# Reshaping a nanobody's interface with ribosome-binding factor A

The target is ribosome-binding factor A from Candidatus Jorgensenbacteria.

Target sequence: MRSHHNEKLASVIEHELNLILVRDFNFGGAIVTILDATVSKDNLKARVRLGIIPYIKEVEAFMEIKKREREIRHKILKNTRLRAVPKLFFEIVQEQKTETA

Starting nanobody, numbered sequentially along the chain: QVQLVESGGGPVEAGGSLRLSCAASGRTSGILSMAWFRQAPGKEREFLSVLRWSSGATSIADSVKGRFTMSRDPAKITVYLQMNGLKPEDTAVYYCAALVRRDPSGTTTPDGGLDWGQGTQVTVSS

Co-folded model of the target and the binder:
């Protein structure tokens, strides 16, 4: 199974999602960045990894995005040429720390 | 995983106060933040407050600012929600959540790195 088809779908989703987050959300001064989006082989699920700063705003902003997932998919469908939009699974990417031995 | 157990809920008269507790256990060294949410019947889960574990800094939702405060006991790995001036509209199940460090690959559940408690009921009578 070839992955480049899913990469095109993910790119369309990522681009439109970025516009939606800017236009339709108020994060109270938090900055939400889409780090990547990947689509499953069957095109039914998309994993969207988010960076959110400042860290004190992470949980609040994440849950606002997650609870509006159906609305977001509806807007992506309306604003793109896609015939169907995968279910979106959002996750917060955390700072990486290297542990000492 | 982190296990979270909320307690301190119950019935209370309007104008009253309650203090909720949420004790964390399991792999607690990865906790980055702990948060309180609530969910009233037929409504979506609402953010109330968060505490950043490394600093102890807190943020409180505007809807409850001035009435609710969040604090912690780091020795017990426990957070608290002090609720004052309770109103009937505060009636809800109150949930504790922990944001737990994951690796950069971001292997996650549908909750994106949050572990949840089972909730504690608060019922405010008029």
């Amino acid at each position: 199974m070839r992955s480049h088809h899913n990469e095109k779908l993910a790119s369309v989703i990522e681009h439109e999602l970025n516009l939606i987050l800017v236009r339709d959300f108020n994060f109270g001064g938090a900055i939400v960045t889409i780090l990547d989006a990947t689509v499953s082989k069957d095109n039914l699920k998309a994993r969207v990894r988010l960076g959110i700063i400042p860290y004190i705003k992470e949980v609040e902003a994440f849950m606002e995005i997650k609870k509006r997932e159906r609305e977001i998919r509806h807007k992506i469908l309306k604003n793109t040429r896609l015939r169907a939009v995968p279910k979106l699974f959002f996750e917060i990417v955390q700072e990486q720390k290297t542990e000492t031995a | 995983q982190v296990q979270l157990v909320e307690s301190g809920g119950g019935p209370v008269e309007a104008g009253g106060s309650l203090r909720l507790s949420c004790a964390a256990s399991g792999r607690t060294s990865g906790i980055l933040s702990m948060a309180w949410f609530r969910q009233a019947p037929g409504k979506e889960r609402e953010f109330l407050s968060v505490l950043r574990w490394s600093s102890g800094a807190t943020s409180i939702a505007d809807s409850v600012k001035g009435r609710f405060t969040m604090s912690r006991d780091p020795a017990k790995i426990t957070v608290y929600l002090q609720m004052n001036g309770l109103k009937p509209e505060d009636t809800a199940v109150y949930y504790c959540a922990a944001l737990v460090r994951r690796d950069p690959s971001g292997t996650t559940t549908p909750d994106g790195g949050l572990d949840w408690g089972q909730g504690t009921q608060v019922t405010v009578s008029s």

All structures and outcomes here are computed predictions, and none has been tested experimentally.

## The end of CDR3

The first mutant carries L114I, at a CDR3 leucine that rests against Val59, Phe62 and Met63 on a target helix. Introduce this substitution and what you get is a steep decline in predicted binding. Ile114 no longer reaches Val59, the nanobody shifts, and its Gly112 loses a backbone hydrogen bond to target Ile92. Branching closer to the backbone may fit poorly here. The starting sequence remains the working design.

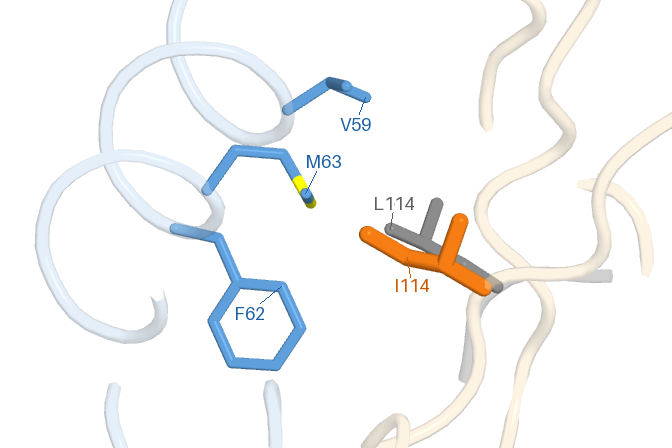
L114I beside target Val59, Phe62 and Met63, with the old side chain gray, the new one orange and target residues blue. Dashes in these pictures mark polar contacts in a single prediction; the text goes by what most predictions agree on, which may be fewer bonds.

The next mutant pairs L114I with G112S, replacing the glycine that bonds to target Ile92. According to the structural model, the pair increases binding. In a shifted pose, Ser112 hydrogen-bonds to the backbone of target Phe90 and Ile92 and touches Phe62 and Glu91. Binder Ser33 gains a hydrogen bond to target Gln94, while binder Asp111 loses its salt bridge to target Lys66. Since L114I alone does harm, the serine appears responsible, probably by fastening CDR3 to the target strand. Both substitutions enter the working design.

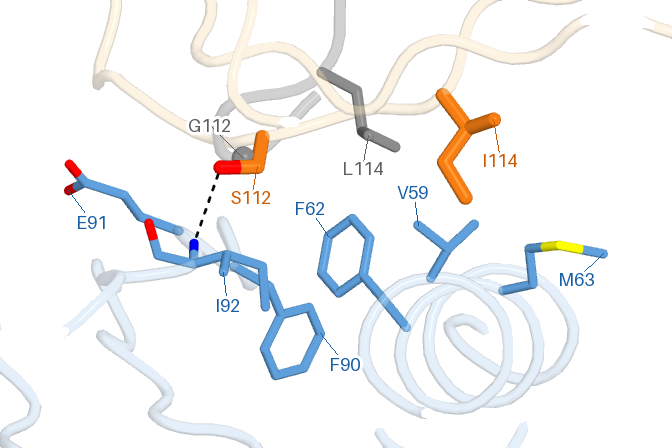
G112S and L114I with target Phe62, Met63, Phe90, Glu91 and Ile92.

## CDR1 and CDR2 near target Tyr55 and Gln94

R52F replaces a CDR2 arginine that lies against target Tyr55 and Gln94 and hydrogen-bonds to the backbone of Glu95. The substitution seems to diminish predicted affinity sharply. Phe52 keeps only the Tyr55 contact, the pose moves, and binder Val50 parts from that tyrosine. A ring can supply packing, but apparently cannot replace arginine's reach and hydrogen bonding.

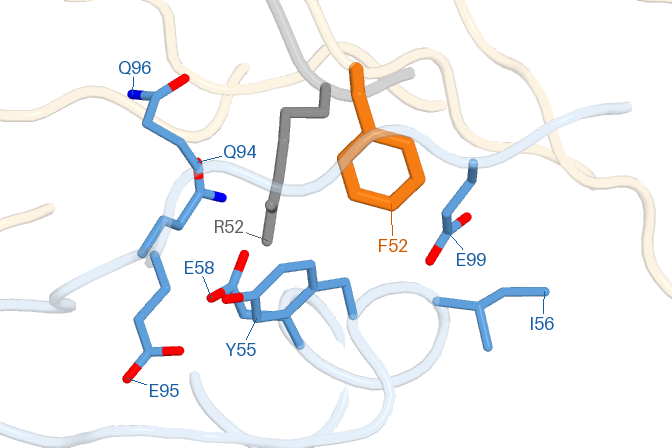
R52F with target Tyr55, Gln94 and Glu95.

S33Y and I114M come together, changing the CDR1 serine bonded to target Gln94 and the isoleucine on target Phe62 and Met63. Introduce both and the result is a large drop in predicted binding. The mutant cannot be placed reliably on the target, so there are no contacts to explain the loss or to assign it to either substitution.

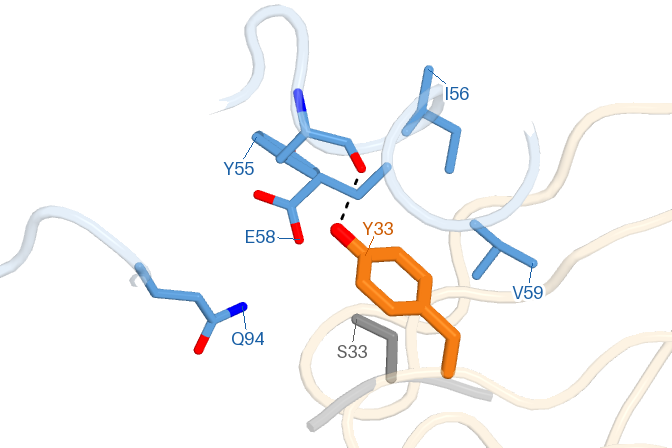
S33Y with target Tyr55, Glu58, Val59 and Gln94.

In CDR2, L51R alters a leucine with no consistent target contact, while R52N removes the arginine spanning target Tyr55, Gln94 and Glu95. According to the model, this combination greatly decreases binding. Arg51 finds no lasting partner, Asn52 touches only Tyr55, and binder Ser33 loses its bond to Gln94. An arginine next door does not appear to stand in for Arg52.

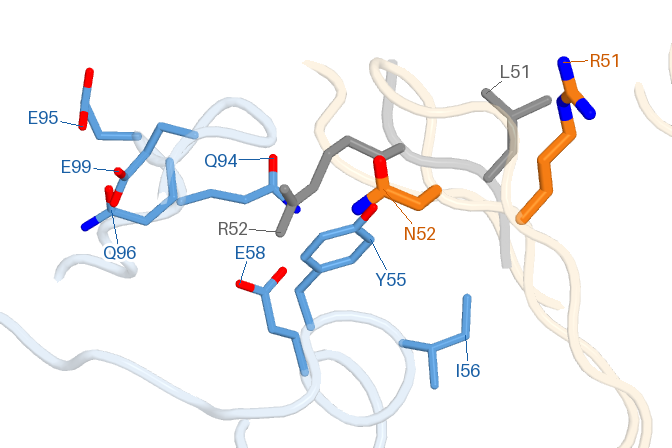
L51R and R52N with target Tyr55, Gln94 and Glu95.

Another mutant replaces the same arginine through R52G and adds L32Y, at a CDR1 leucine that only grazes target Ile92 and Gln94. The pair seems to weaken modelled affinity severely. Tyr32 bonds to the Ile92 backbone and leans on Gln94, but Gly52 scarcely meets target Tyr55, and binder Ser33 again loses its bond. All three mutants lacking Arg52 fare badly, which suggests a common cause. The working design keeps its original CDR1 and CDR2.

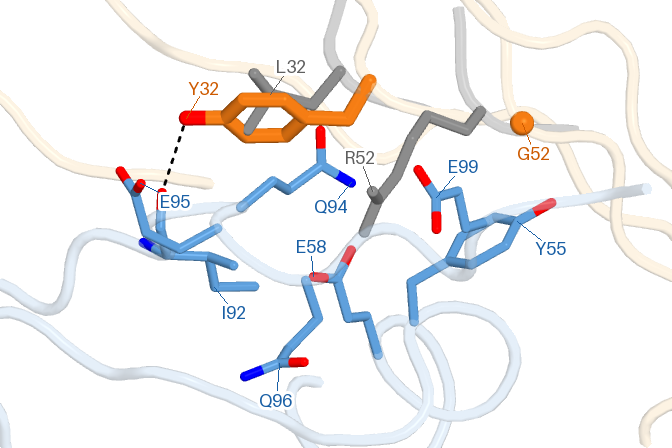
L32Y and R52G with target Tyr55, Ile92, Gln94 and Glu95.

## Between the target's helix and strand

R101F changes a CDR3 arginine that just brushes target Glu91. Make this substitution and you get an improvement in predicted binding. Phe101 settles against Glu91, with no contact changes elsewhere. The arginine forms no salt bridge despite the opposite charge nearby, so a side chain that lies along the glutamate may be more useful. Phe101 joins the working design.

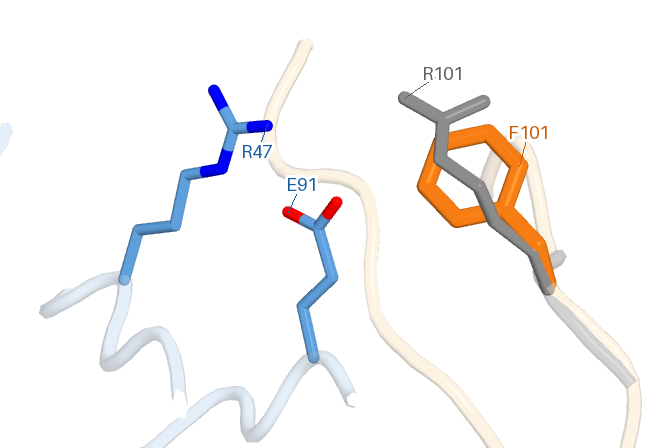
R101F with target Arg47 and Glu91.

L99Q puts a polar amide in place of the CDR3 leucine nestled among target Glu58, Phe62 and Ile92. The structural model indicates a large decrease in binding, and Leu99 stays. No dependable bound arrangement emerges, but burying an amide beside two hydrophobic side chains is a plausible cost.

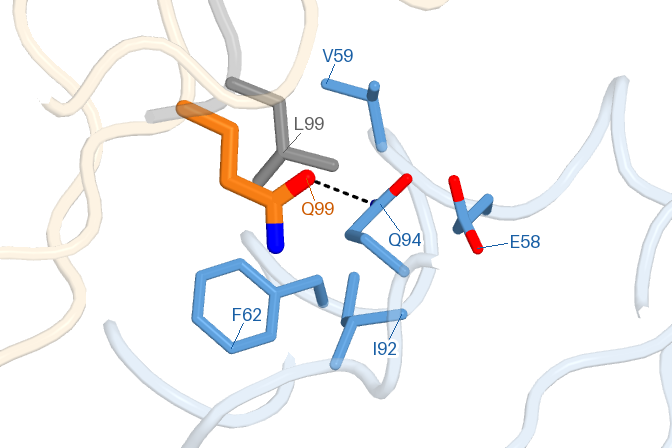
L99Q with target Glu58, Phe62 and Ile92.

F101L exchanges the ring resting on target Glu91 for an aliphatic side chain. This seems to leave predicted affinity intact. Leu101 also contacts Glu91, so aromaticity looks unnecessary. Binder Asp111 gains a salt bridge to target Lys66 and a hydrogen bond to the target's Phe90 backbone, without evident benefit. The working design retains Phe101.

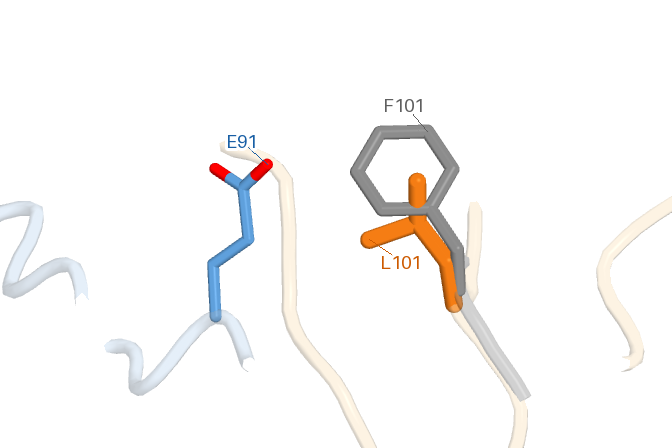
F101L with target Glu91.

L32R and L99F alter two leucines, the first skimming target Ile92 and Gln94, the second seated on target Glu58, Phe62 and Ile92. Introduce them and computed binding falls steeply, so neither is kept. Arg32 forms a salt bridge with Glu58 and a backbone hydrogen bond to target Tyr55, and Phe99 adds target Val59 to its neighbors, yet binder Ser33 loses its bond to Gln94. The larger residues may crowd the site, though their effects cannot be separated.

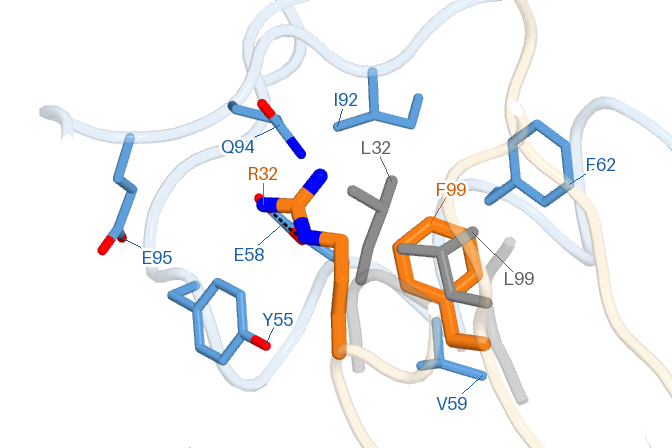
L32R and L99F with target Tyr55, Glu58, Val59, Phe62, Ile92 and Gln94.

S59N enlarges a CDR2 serine that touches Ile56 on the target helix. According to the model, binding is essentially unaffected. Asn59 keeps that contact, while binder Val50 and the backbone of binder Arg52 lose interactions with target Tyr55, which suggests some slack in this region. Ser59 remains.

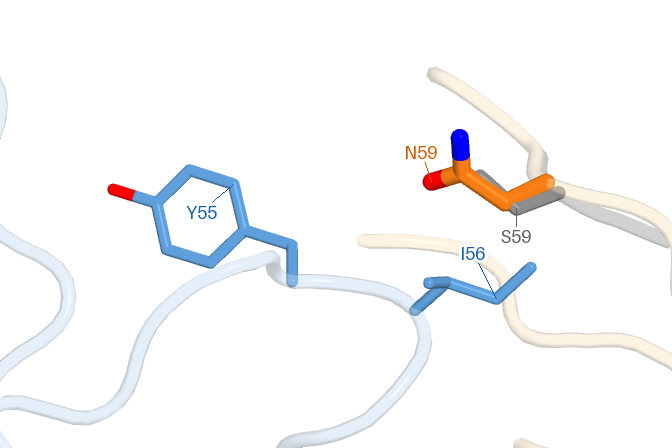
S59N with target Tyr55 and Ile56.

L99Y returns to the leucine among target Glu58, Phe62 and Ile92. It seems to diminish predicted affinity greatly and is not adopted. Tyr99 hydrogen-bonds to the Ile92 backbone but leaves Glu58, and binder Ser112 comes away from Phe62. Together with the glutamine and phenylalanine mutants, this points to a site suited to a nonpolar side chain of moderate size.

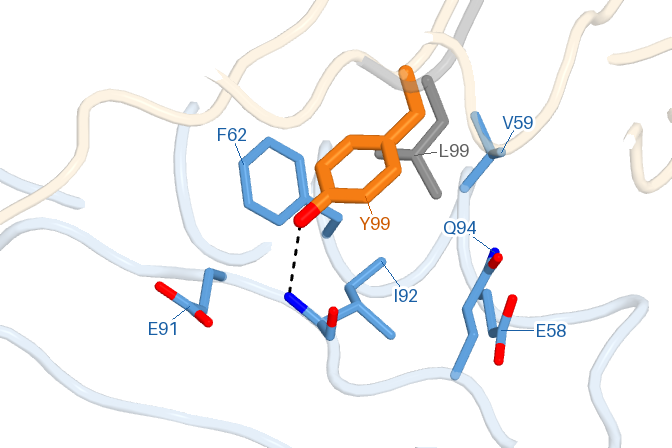
L99Y with target Glu58, Phe62 and Ile92.

F101H swaps the phenylalanine on target Glu91 for a smaller, more polar ring. Introduce it and you get no real shift in predicted binding, so Phe101 stays. His101 still lies against Glu91, while hydrogen bonding to target Tyr55 passes from binder Arg52 to binder Thr58 and Ser59. Phenylalanine, leucine and histidine probably perform alike because each packs against the glutamate.

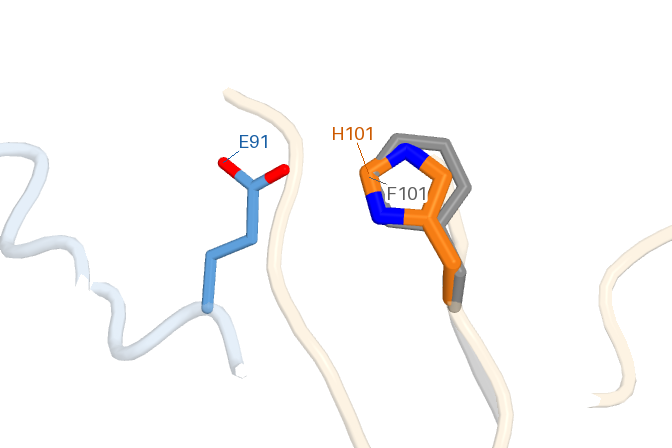
F101H with target Glu91.

## The middle of CDR3 and the target's sheet

S59V changes the serine beside target Ile56, and its companion T109E changes a CDR3 threonine lying on target Arg47 and Phe89. According to the structural model, the pair strongly decreases binding, and it is set aside. Val59 still touches Ile56. Glu109 keeps Phe89 and trades Arg47 for target Lys45, without forming a salt bridge. An unpaired charge could be costly, but the valine may also contribute.

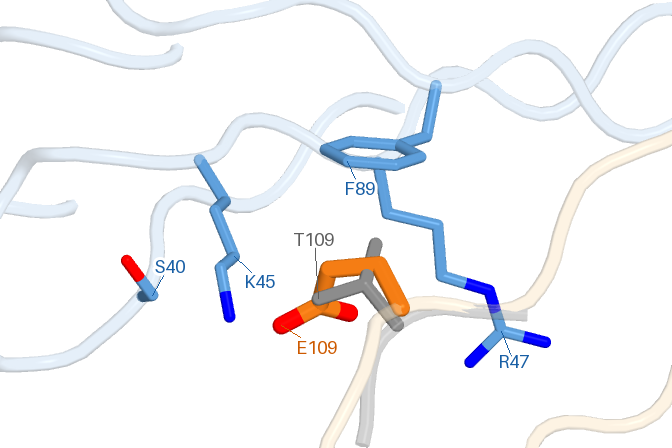
T109E with target Lys45, Arg47 and Phe89.

T107V and T109D replace two CDR3 threonines, one on target Lys45 and the other on target Arg47 and Phe89. Together they seem to lower predicted affinity, and both threonines stay. Val107 makes no stable contact, while Asp109 forms a salt bridge with Lys45 and holds Phe89 but loses Arg47. Both acidic replacements at 109 give up Arg47, hinting that packing matters more than charge here, although neither is tested alone.

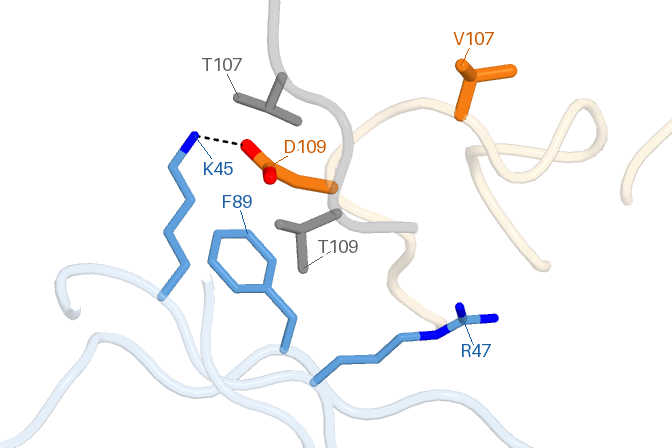
T107V and T109D with target Lys45, Arg47 and Phe89.

S33T adds a methyl group to the serine bonded to target Gln94, while T109F replaces the threonine on target Arg47 and Phe89. The combination seems to leave modelled affinity about where it is. Thr33 keeps its bond and adds others to target Tyr55 and Glu58. Phe109 retains both neighbors and spreads over target Val39, Ser40, Lys45 and Ala46. The contacts do not explain why this broader interface brings no gain, and neither substitution is carried forward.

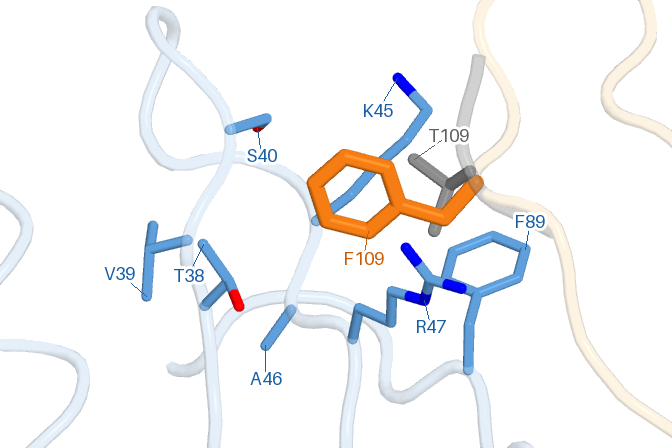
T109F with target Val39, Ser40, Lys45, Ala46, Arg47 and Phe89.

## The interface as a whole

The best design carries R101F, G112S and L114I. It has a confidently modelled interface and is predicted to bind far better than the starting nanobody.

Final sequence: QVQLVESGGGPVEAGGSLRLSCAASGRTSGILSMAWFRQAPGKEREFLSVLRWSSGATSIADSVKGRFTMSRDPAKITVYLQMNGLKPEDTAVYYCAALVFRDPSGTTTPDSGIDWGQGTQVTVSS

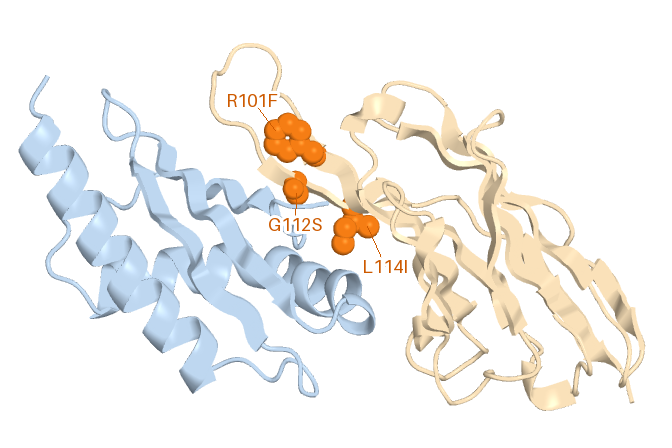
The final complex, with the target pale blue, the binder pale orange and the side chains of Phe101, Ser112 and Ile114 as orange spheres.

The predictions favor a binder that grips the target's helix and neighboring strand together. Binder Phe37, Phe47, Ile114 and Trp116 cover the helix between target Ile56 and Met63 with hydrophobic side chains. A small polar serine at binder position 112 bonds to the strand's backbone, and Ile114 is favored only in its company. Binder position 99 prefers leucine, while 101 accepts phenylalanine, leucine or histidine against target Glu91. Near target Tyr55 and Gln94, the models favor the binder's long Arg52 and a small hydroxyl-bearing residue at 33.

The predictions argue against removing Arg52 or placing a polar or aromatic side chain at 99. Less certainly, because the evidence comes from paired substitutions, they also disfavor bulky residues at binder positions 32 and 33 and acids at 109. Against this target, a new hydrogen bond or salt bridge does not by itself promise better predicted binding.